The target, a DUF2187 domain-containing protein from Exiguobacterium (possibly a single domain of it): MGVSEEFLVGDIVKSTREGWVAEVTAVLTNTVIGDVSIMEEFQQLGLEFEKQVLLKSELELIERAS

The starting antibody Fv, numbered sequentially along each chain: VH: QVQLQESGPGLVKPSETLSLTCTVSGGPIRSGKYNWGWIRQPPGKGLEWIGSINRSGSTNYNPSLKSRVTISVDTSKNQFSLKMNSMTAADTAVYYCARLQRLFSYDSTSSPSTYIDYWGQGTLVTVSS VL: QSALTQPPSVSGAPGQRVAISCTGSSANIGAGNPVHWYQQLPRTAPKLLIYGNDKRPSGVPDRFSGSQSGTSASLVITGLQPEDEADYFCQSTDSSTGAVVFGTGTKVTVL

Predicted structure:
Amino acid sequence: MGVSEEFLVGDIVKSTREGWVAEVTAVLTNTVIGDVSIMEEFQQLGLEFEKQVLLKSELELIERAS
Amino acid sequence: QVQLQESGPGLVKPSETLSLTCTVSGGPIRSGKYNWGWIRQPPGKGLEWIGSINRSGSTNYNPSLKSRVTISVDTSKNQFSLKMNSMTAADTAVYYCARLQRLFSYDSTSSPSTYIDYWGQGTLVTVSS
Amino acid sequence: QSALTQPPSVSGAPGQRVAISCTGSSANIGAGNPVHWYQQLPRTAPKLLIYGNDKRPSGVPDRFSGSQSGTSASLVITGLQPEDEADYFCQSTDSSTGAVVFGTGTKVTVL
């Protein structure tokens, strides 16, 4: 994948494991916190979809934070 | 609670440039969830999309207006703006700013579709000689 | 990339059912792009009524429902109320440009 640098807060990423698309809201050592409520399938399903723990090793960068 | 507020002159002379600003409160404009748009409505008529801008400054304009429209974003002020050149009487309308919710799905890595989840209250712009 | 076509007006008595059609093409609704609906009460800004073809945001009564089939969509109002008298606009996306495409608008009159 084209990720040669660390993920940043605000990046849009795709999880290869779940197939989810998320906005990164926090970056930890091996994981990020991702807001998956951006997905049509998760719209209006509650706050738990705004804070998903995602492994960095399973992420593809879709859109770099501005 | 997110709120959008248009500001700018209500009267523009023919051939002059309209300049409007939308101030976003209650949430950051730099979020990747949203694009930011301008829509207008001539009195008694329907809605016309003018264009939109994402947090990075990439724009998407209505092709019929593209030659005279510029939309810009200032993430540090939490604002986005519309400039429209060469105004005529046909441009008299209520102008709305809008937050566009981006839609993503399992089989899409881009967001070709959006809907407007918040509208500004609108500002009437009259083009009069 | 023409506008989505809606009837100019529909009317019904209180308690009745009305339906508003929204006709697009293979370039927008027929390409699988969702349809959204906005209600515009007199002298106010539009507000979101239905998104994603058939989903109601919080606060929208269940007498409003949306559907999509082929190149068209429909908004149905059951149990018509006087406060439903408004203009209604559908909206989708043009697949080739990503542009927002609005419907022509429908005035609902409550008799």

The heavy-chain CDR-H3 loop lies across the target's Ile12, Trp20 and Val21 and along its loop from Ile38 to Gln43. Basic heavy-chain residues pair with the target's Glu23, Asp35 and Glu63, while the light chain reaches its Gln44. All structures here are computed, as is every verdict on whether binding rises, falls or holds; nothing is measured.

## Heavy-chain Tyr106

What follows from changing heavy-chain tyrosine 106 to phenylalanine? Predicted affinity holds level, and the starting design stays. Both rings rest against the target's Gly19, Trp20, Met39 and Glu41. The hydrogen bond to Trp20 goes and a backbone bond to Glu41 appears, suggesting that the hydroxyl is dispensable.

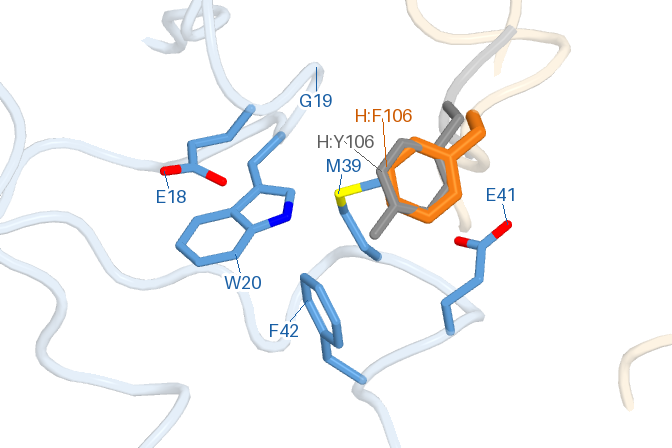
Heavy-chain tyrosine 106 (old side chain, gray) to phenylalanine (new, orange), with target Trp20, Met39 and Glu41 in blue. Only one of the repeated predictions is pictured each time, with dashes for its possible hydrogen bonds; the description keeps to bonds found in a majority of the models.

## Light-chain Tyr51

How does light-chain tyrosine 51 to arginine fare? It outperforms in silico and becomes the working design. This framework position trades a hydrogen bond to the target's Gln44 for a salt bridge with Glu40. A long, positive side chain probably suits this acidic loop.

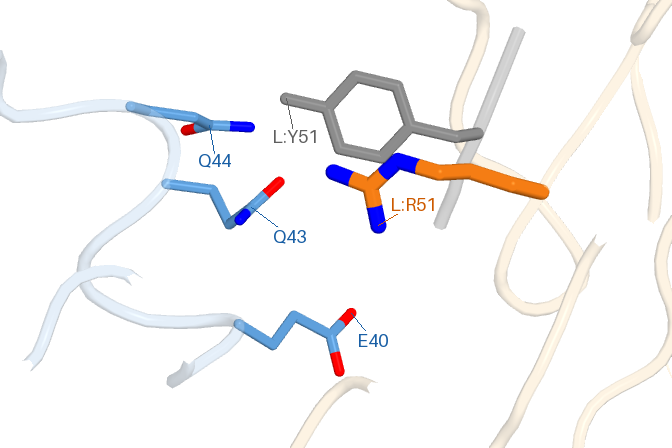
Light-chain tyrosine 51 to arginine, with target Glu40, Gln43 and Gln44.

## Heavy-chain Ser56

What about heavy-chain serine 56 to tyrosine, in CDR-H2? Computed binding is little changed, so the replacement is dropped. Serine bonds to the backbone of the target's Ala65, whereas tyrosine lies against Val9, Gly10 and Glu23. Heavy-chain Gly32 and Lys33 lose polar contacts, which may cancel the added packing.

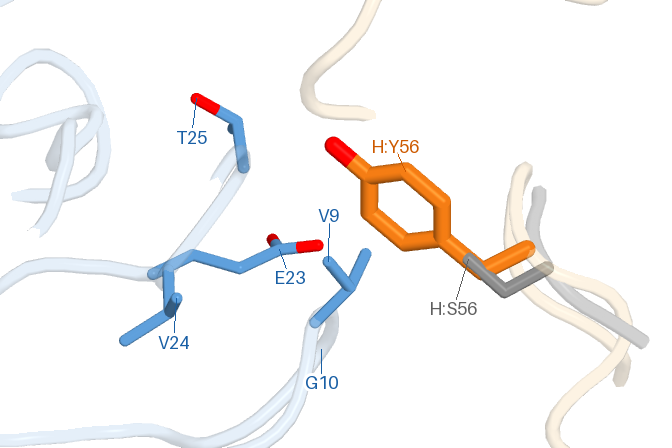
Heavy-chain serine 56 to tyrosine near target Val9, Gly10 and Glu23, with the old binder laid onto the new pose.

## Heavy-chain Phe104

What does heavy-chain phenylalanine 104 to tryptophan do? It is expected to enhance affinity and joins the working design. Either ring covers the target's Ile12, Val21 and Ile38, with backbone-to-backbone hydrogen bonds to Ile38 and Glu40. The partners being the same, the larger ring plausibly covers this hydrophobic patch more fully.

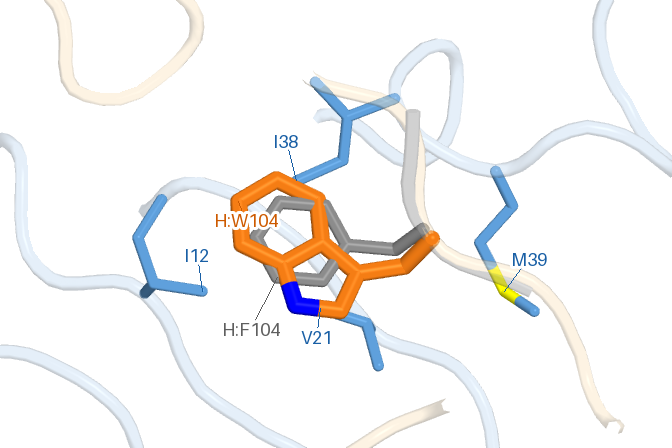
Heavy-chain phenylalanine 104 to tryptophan, with target Ile12, Val21 and Ile38.

## Heavy-chain Ser105

Next door, what comes of heavy-chain serine 105 to proline? The candidate underperforms badly in silico and is discarded. Both residues only graze the target's Met39, Glu40 and Glu41. However, heavy-chain Tyr106 loses its hold on Trp20 and Thr109 its bond to Lys14, though Asp107 gains contacts. Proline's constrained backbone may distort the loop.

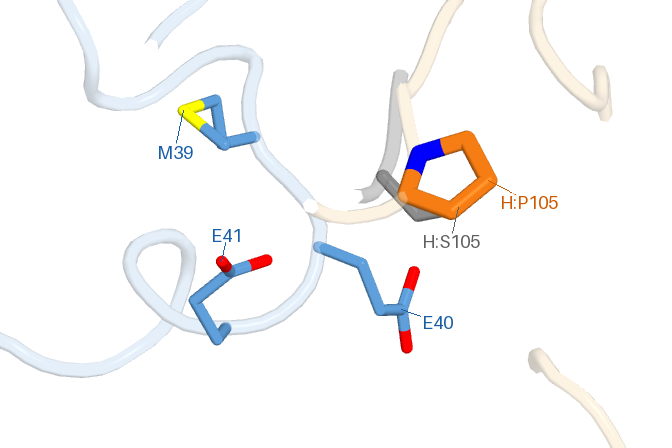
Heavy-chain serine 105 to proline, with target Met39, Glu40 and Glu41.

## Heavy-chain Trp104

How does heavy-chain tryptophan 104 to isoleucine compare? Predicted affinity falls sharply, so tryptophan stays. Isoleucine keeps the backbone bonds and the packing with the target's Val21 and Ile38, but misses Ile12, and the pose shifts. Hydrophobicity alone seems insufficient without the breadth to span the patch.

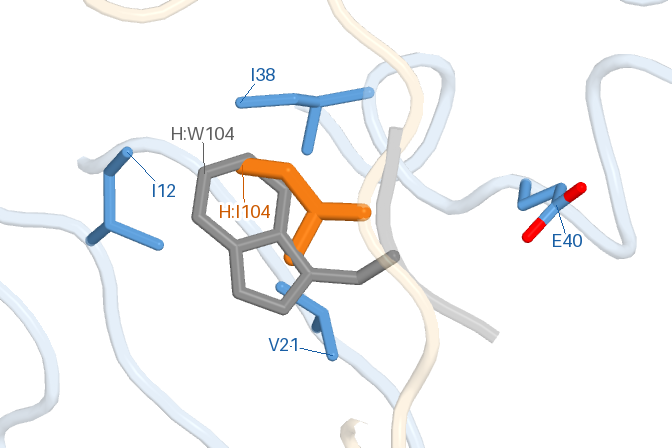
Heavy-chain tryptophan 104 to isoleucine, with target Ile12, Val21 and Ile38.

## Heavy-chain Tyr115

What happens with heavy-chain tyrosine 115 to arginine? Modelled binding improves, and the working design takes on the arginine. By this stage tyrosine has no lasting target contact. Arginine forms a salt bridge with the target's Glu40 and a hydrogen bond to Gln43, which light-chain Arg51 now also touches. These gains apparently outweigh light-chain Lys55 losing its salt bridge with Glu40.

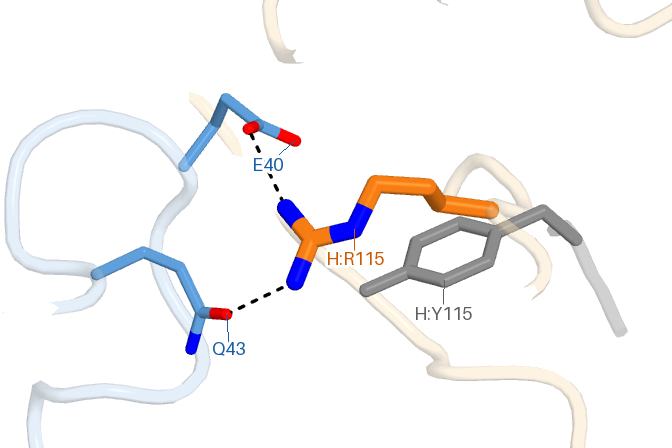
Heavy-chain tyrosine 115 to arginine, with target Glu40 and Gln43.

## Light-chain Gly52

What is the effect of light-chain glycine 52 to serine, in CDR-L2? The two tie in silico, and glycine remains. Glycine already bonds to the target's Glu40 through its backbone, so serine's hydrogen bond to the same residue looks like an even exchange.

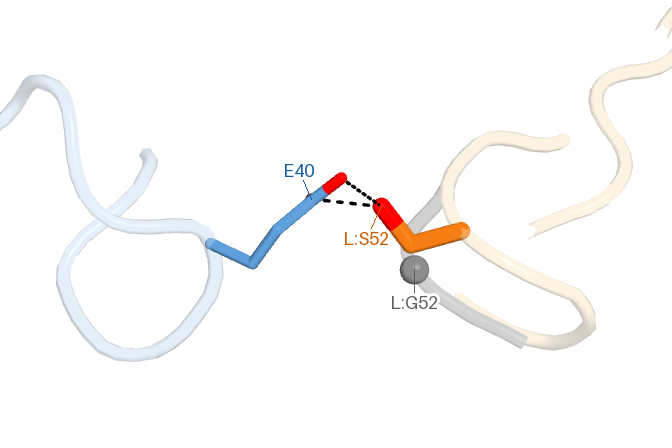
Light-chain glycine 52 to serine, with target Glu40.

## Heavy-chain Arg115

And heavy-chain arginine 115 to lysine? Affinity is expected to stay about the same, and arginine is retained. Lysine keeps the hydrogen bond to the target's Gln43 but not the salt bridge with Glu40. That bridge seems inessential; reaching Gln43 with a positive side chain may be enough.

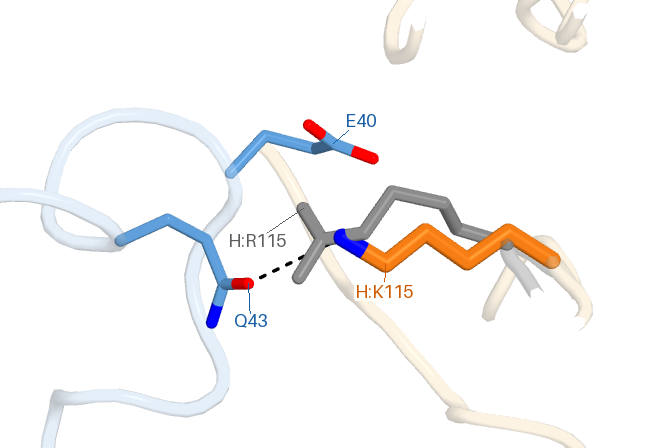
Heavy-chain arginine 115 to lysine, with target Glu40 and Gln43.

## Light-chain Arg56

Where does light-chain arginine 56 to aspartate lead? Predicted binding hardly moves, and the working design stands. Arginine merely brushes the target's Gln44, and aspartate has no consistent partner. Light-chain Arg51 loses its Glu40 salt bridge and its Gln43 contacts, so the contacts do not explain the tie.

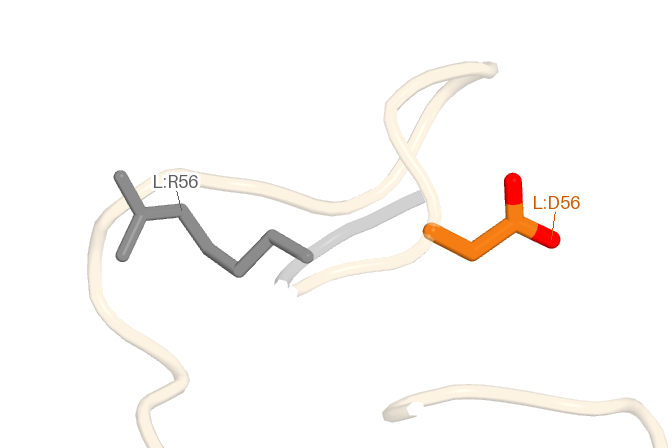
Light-chain arginine 56 to aspartate, with the old binder laid onto the new pose and no target residue close enough to draw.

## Light-chain Gly52 again

What does light-chain glycine 52 to asparagine bring? It performs on a par in silico and is not adopted. Packing against the target's Glu40 takes the place of glycine's backbone bond. As with serine, the position seems to tolerate a modest polar side chain without profiting from it.

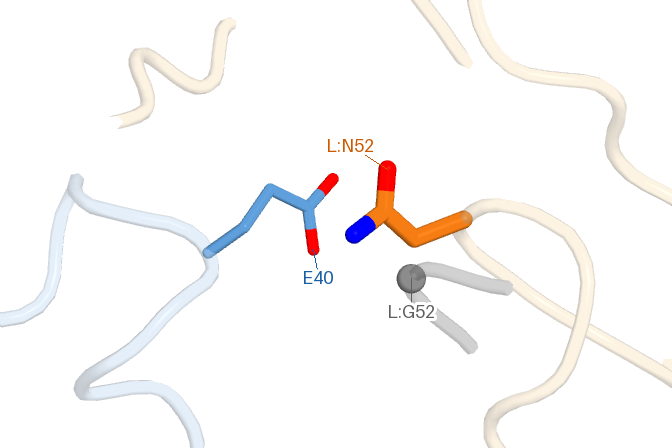
Light-chain glycine 52 to asparagine, with target Glu40.

## Heavy-chain Arg102

How about heavy-chain arginine 102 to leucine? This is expected to reduce affinity, so arginine is kept. Its salt bridge with the target's Glu63 gives way to a glancing contact with Ile38. Heavy-chain Arg55 picks up Glu63, but heavy-chain Arg115 and light-chain Arg51 both lose their bridges to Glu40. The cost may therefore extend beyond one charge pair.

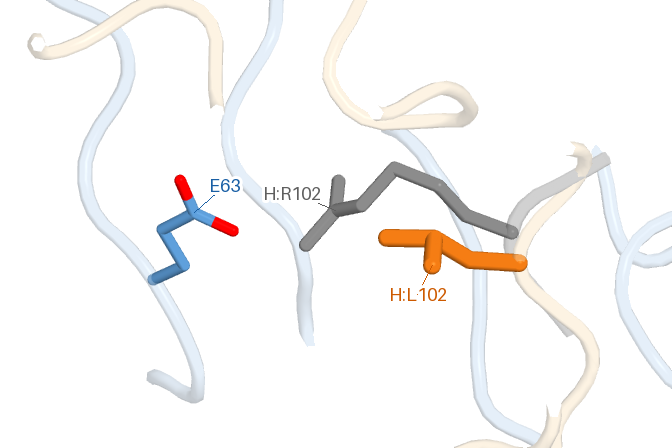
Heavy-chain arginine 102 to leucine, with target Glu63.

## Heavy-chain Trp104 again

What results from heavy-chain tryptophan 104 to arginine? Computed affinity drops steeply, and the candidate is set aside. Arginine keeps the backbone bonds, packs with the target's Val21 and Ile38, and adds a salt bridge to Glu63. Like isoleucine, though, it lacks the Ile12 contact. A charge pair appears to be a poor substitute for a broad ring here.

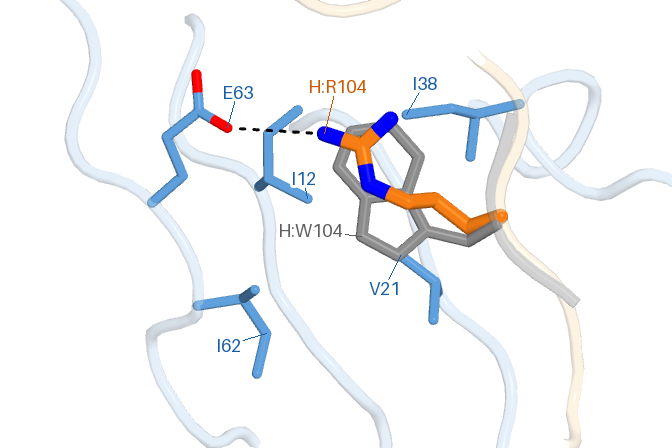
Heavy-chain tryptophan 104 to arginine, with target Ile12, Val21, Ile38 and Glu63.

## Heavy-chain Ser110

How does heavy-chain serine 110 to tyrosine turn out? It outperforms the working design in silico and takes its place. Serine scarcely reaches the target's Ile62, while tyrosine packs against Ile62 and Glu60 and hydrogen-bonds to Glu60. A ring tipped with a hydroxyl likely suits this mix of nonpolar and acidic surface. Heavy-chain Lys33 also gains a salt bridge with Glu50.

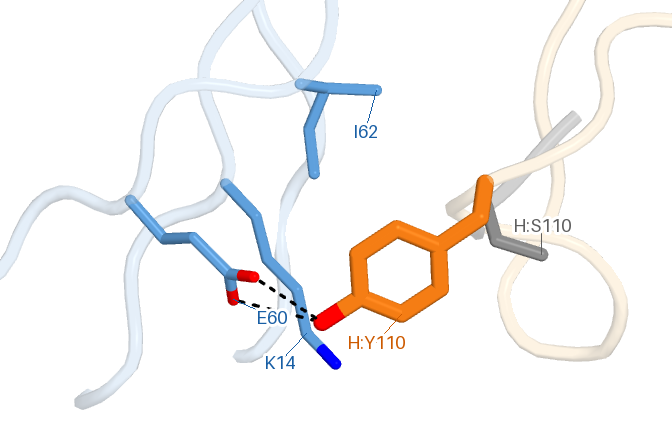
Heavy-chain serine 110 to tyrosine, with target Lys14, Glu60 and Ile62.

## Light-chain Arg51

What follows from light-chain arginine 51 to asparagine? Modelled binding weakens, and arginine stays. Arginine holds the target's Glu40 by a salt bridge and a hydrogen bond to its backbone; the short, neutral asparagine only skims Gln44. The bridges from heavy-chain Arg115 to Glu40 and Lys33 to Glu50 also disappear.

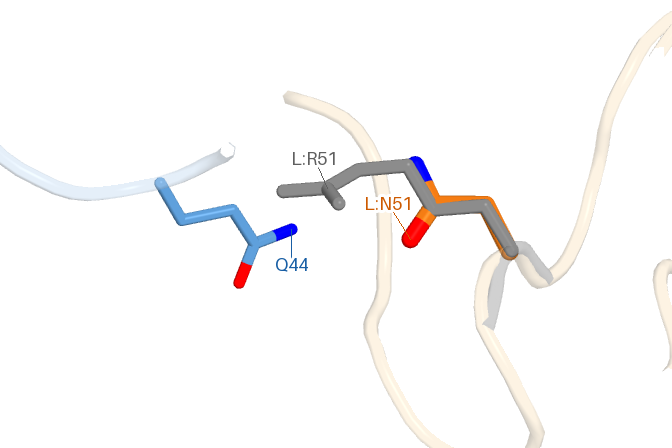
Light-chain arginine 51 to asparagine near target Gln44, with the old binder laid onto the new pose.

## Light-chain Arg51 again

And light-chain arginine 51 to histidine? It underperforms in silico and is left out. Histidine gives up both links to the target's Glu40 for a faint touch on Gln43, and heavy-chain Lys33 again loses Glu50. Tyrosine, asparagine and histidine all lack arginine's full positive charge and flexible reach, which may be why each trails it.

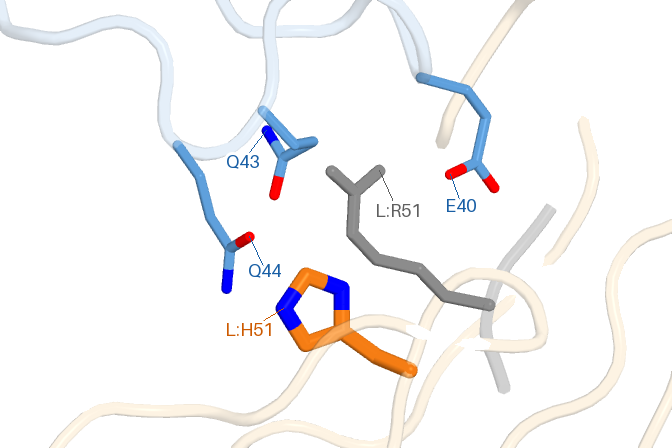
Light-chain arginine 51 to histidine, with target Glu40, Gln43 and Gln44.

## The resulting design

The best design carries light-chain Arg51 with heavy-chain Trp104, Tyr110 and Arg115. It far outperforms the start in silico, and its interface is predicted with confidence.

Its sequence: VH: QVQLQESGPGLVKPSETLSLTCTVSGGPIRSGKYNWGWIRQPPGKGLEWIGSINRSGSTNYNPSLKSRVTISVDTSKNQFSLKMNSMTAADTAVYYCARLQRLWSYDSTYSPSTRIDYWGQGTLVTVSS VL: QSALTQPPSVSGAPGQRVAISCTGSSANIGAGNPVHWYQQLPRTAPKLLIRGNDKRPSGVPDRFSGSQSGTSASLVITGLQPEDEADYFCQSTDSSTGAVVFGTGTKVTVL

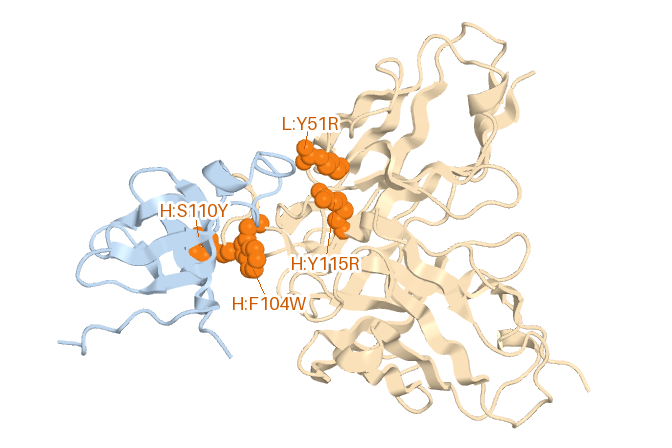
The whole final complex, with the target pale blue, the binder pale orange and side chains that differ from the start as orange spheres.

## What this target wants

The predictions favor a broad aromatic ring, tryptophan over phenylalanine, at heavy-chain 104, covering the target's Ile12, Val21 and Ile38 while the backbone pairs with Ile38 and Glu40. They also favor tyrosine at heavy-chain 110, against Glu60 and Ile62. At heavy-chain 106, tyrosine and phenylalanine serve equally beside Trp20, Met39 and Glu41.

Around these rings, the models prefer long, positive side chains: arginine at light-chain 51 for the target's Glu40, arginine at heavy-chain 102 for Glu63, and arginine or lysine at heavy-chain 115 for Gln43. The replacements tried at heavy-chain 56 and light-chain 52 and 56 make little predicted difference.

The predictions argue against removing the charge at light-chain 51 or heavy-chain 102, and most strongly against isoleucine or arginine at heavy-chain 104 and proline at heavy-chain 105.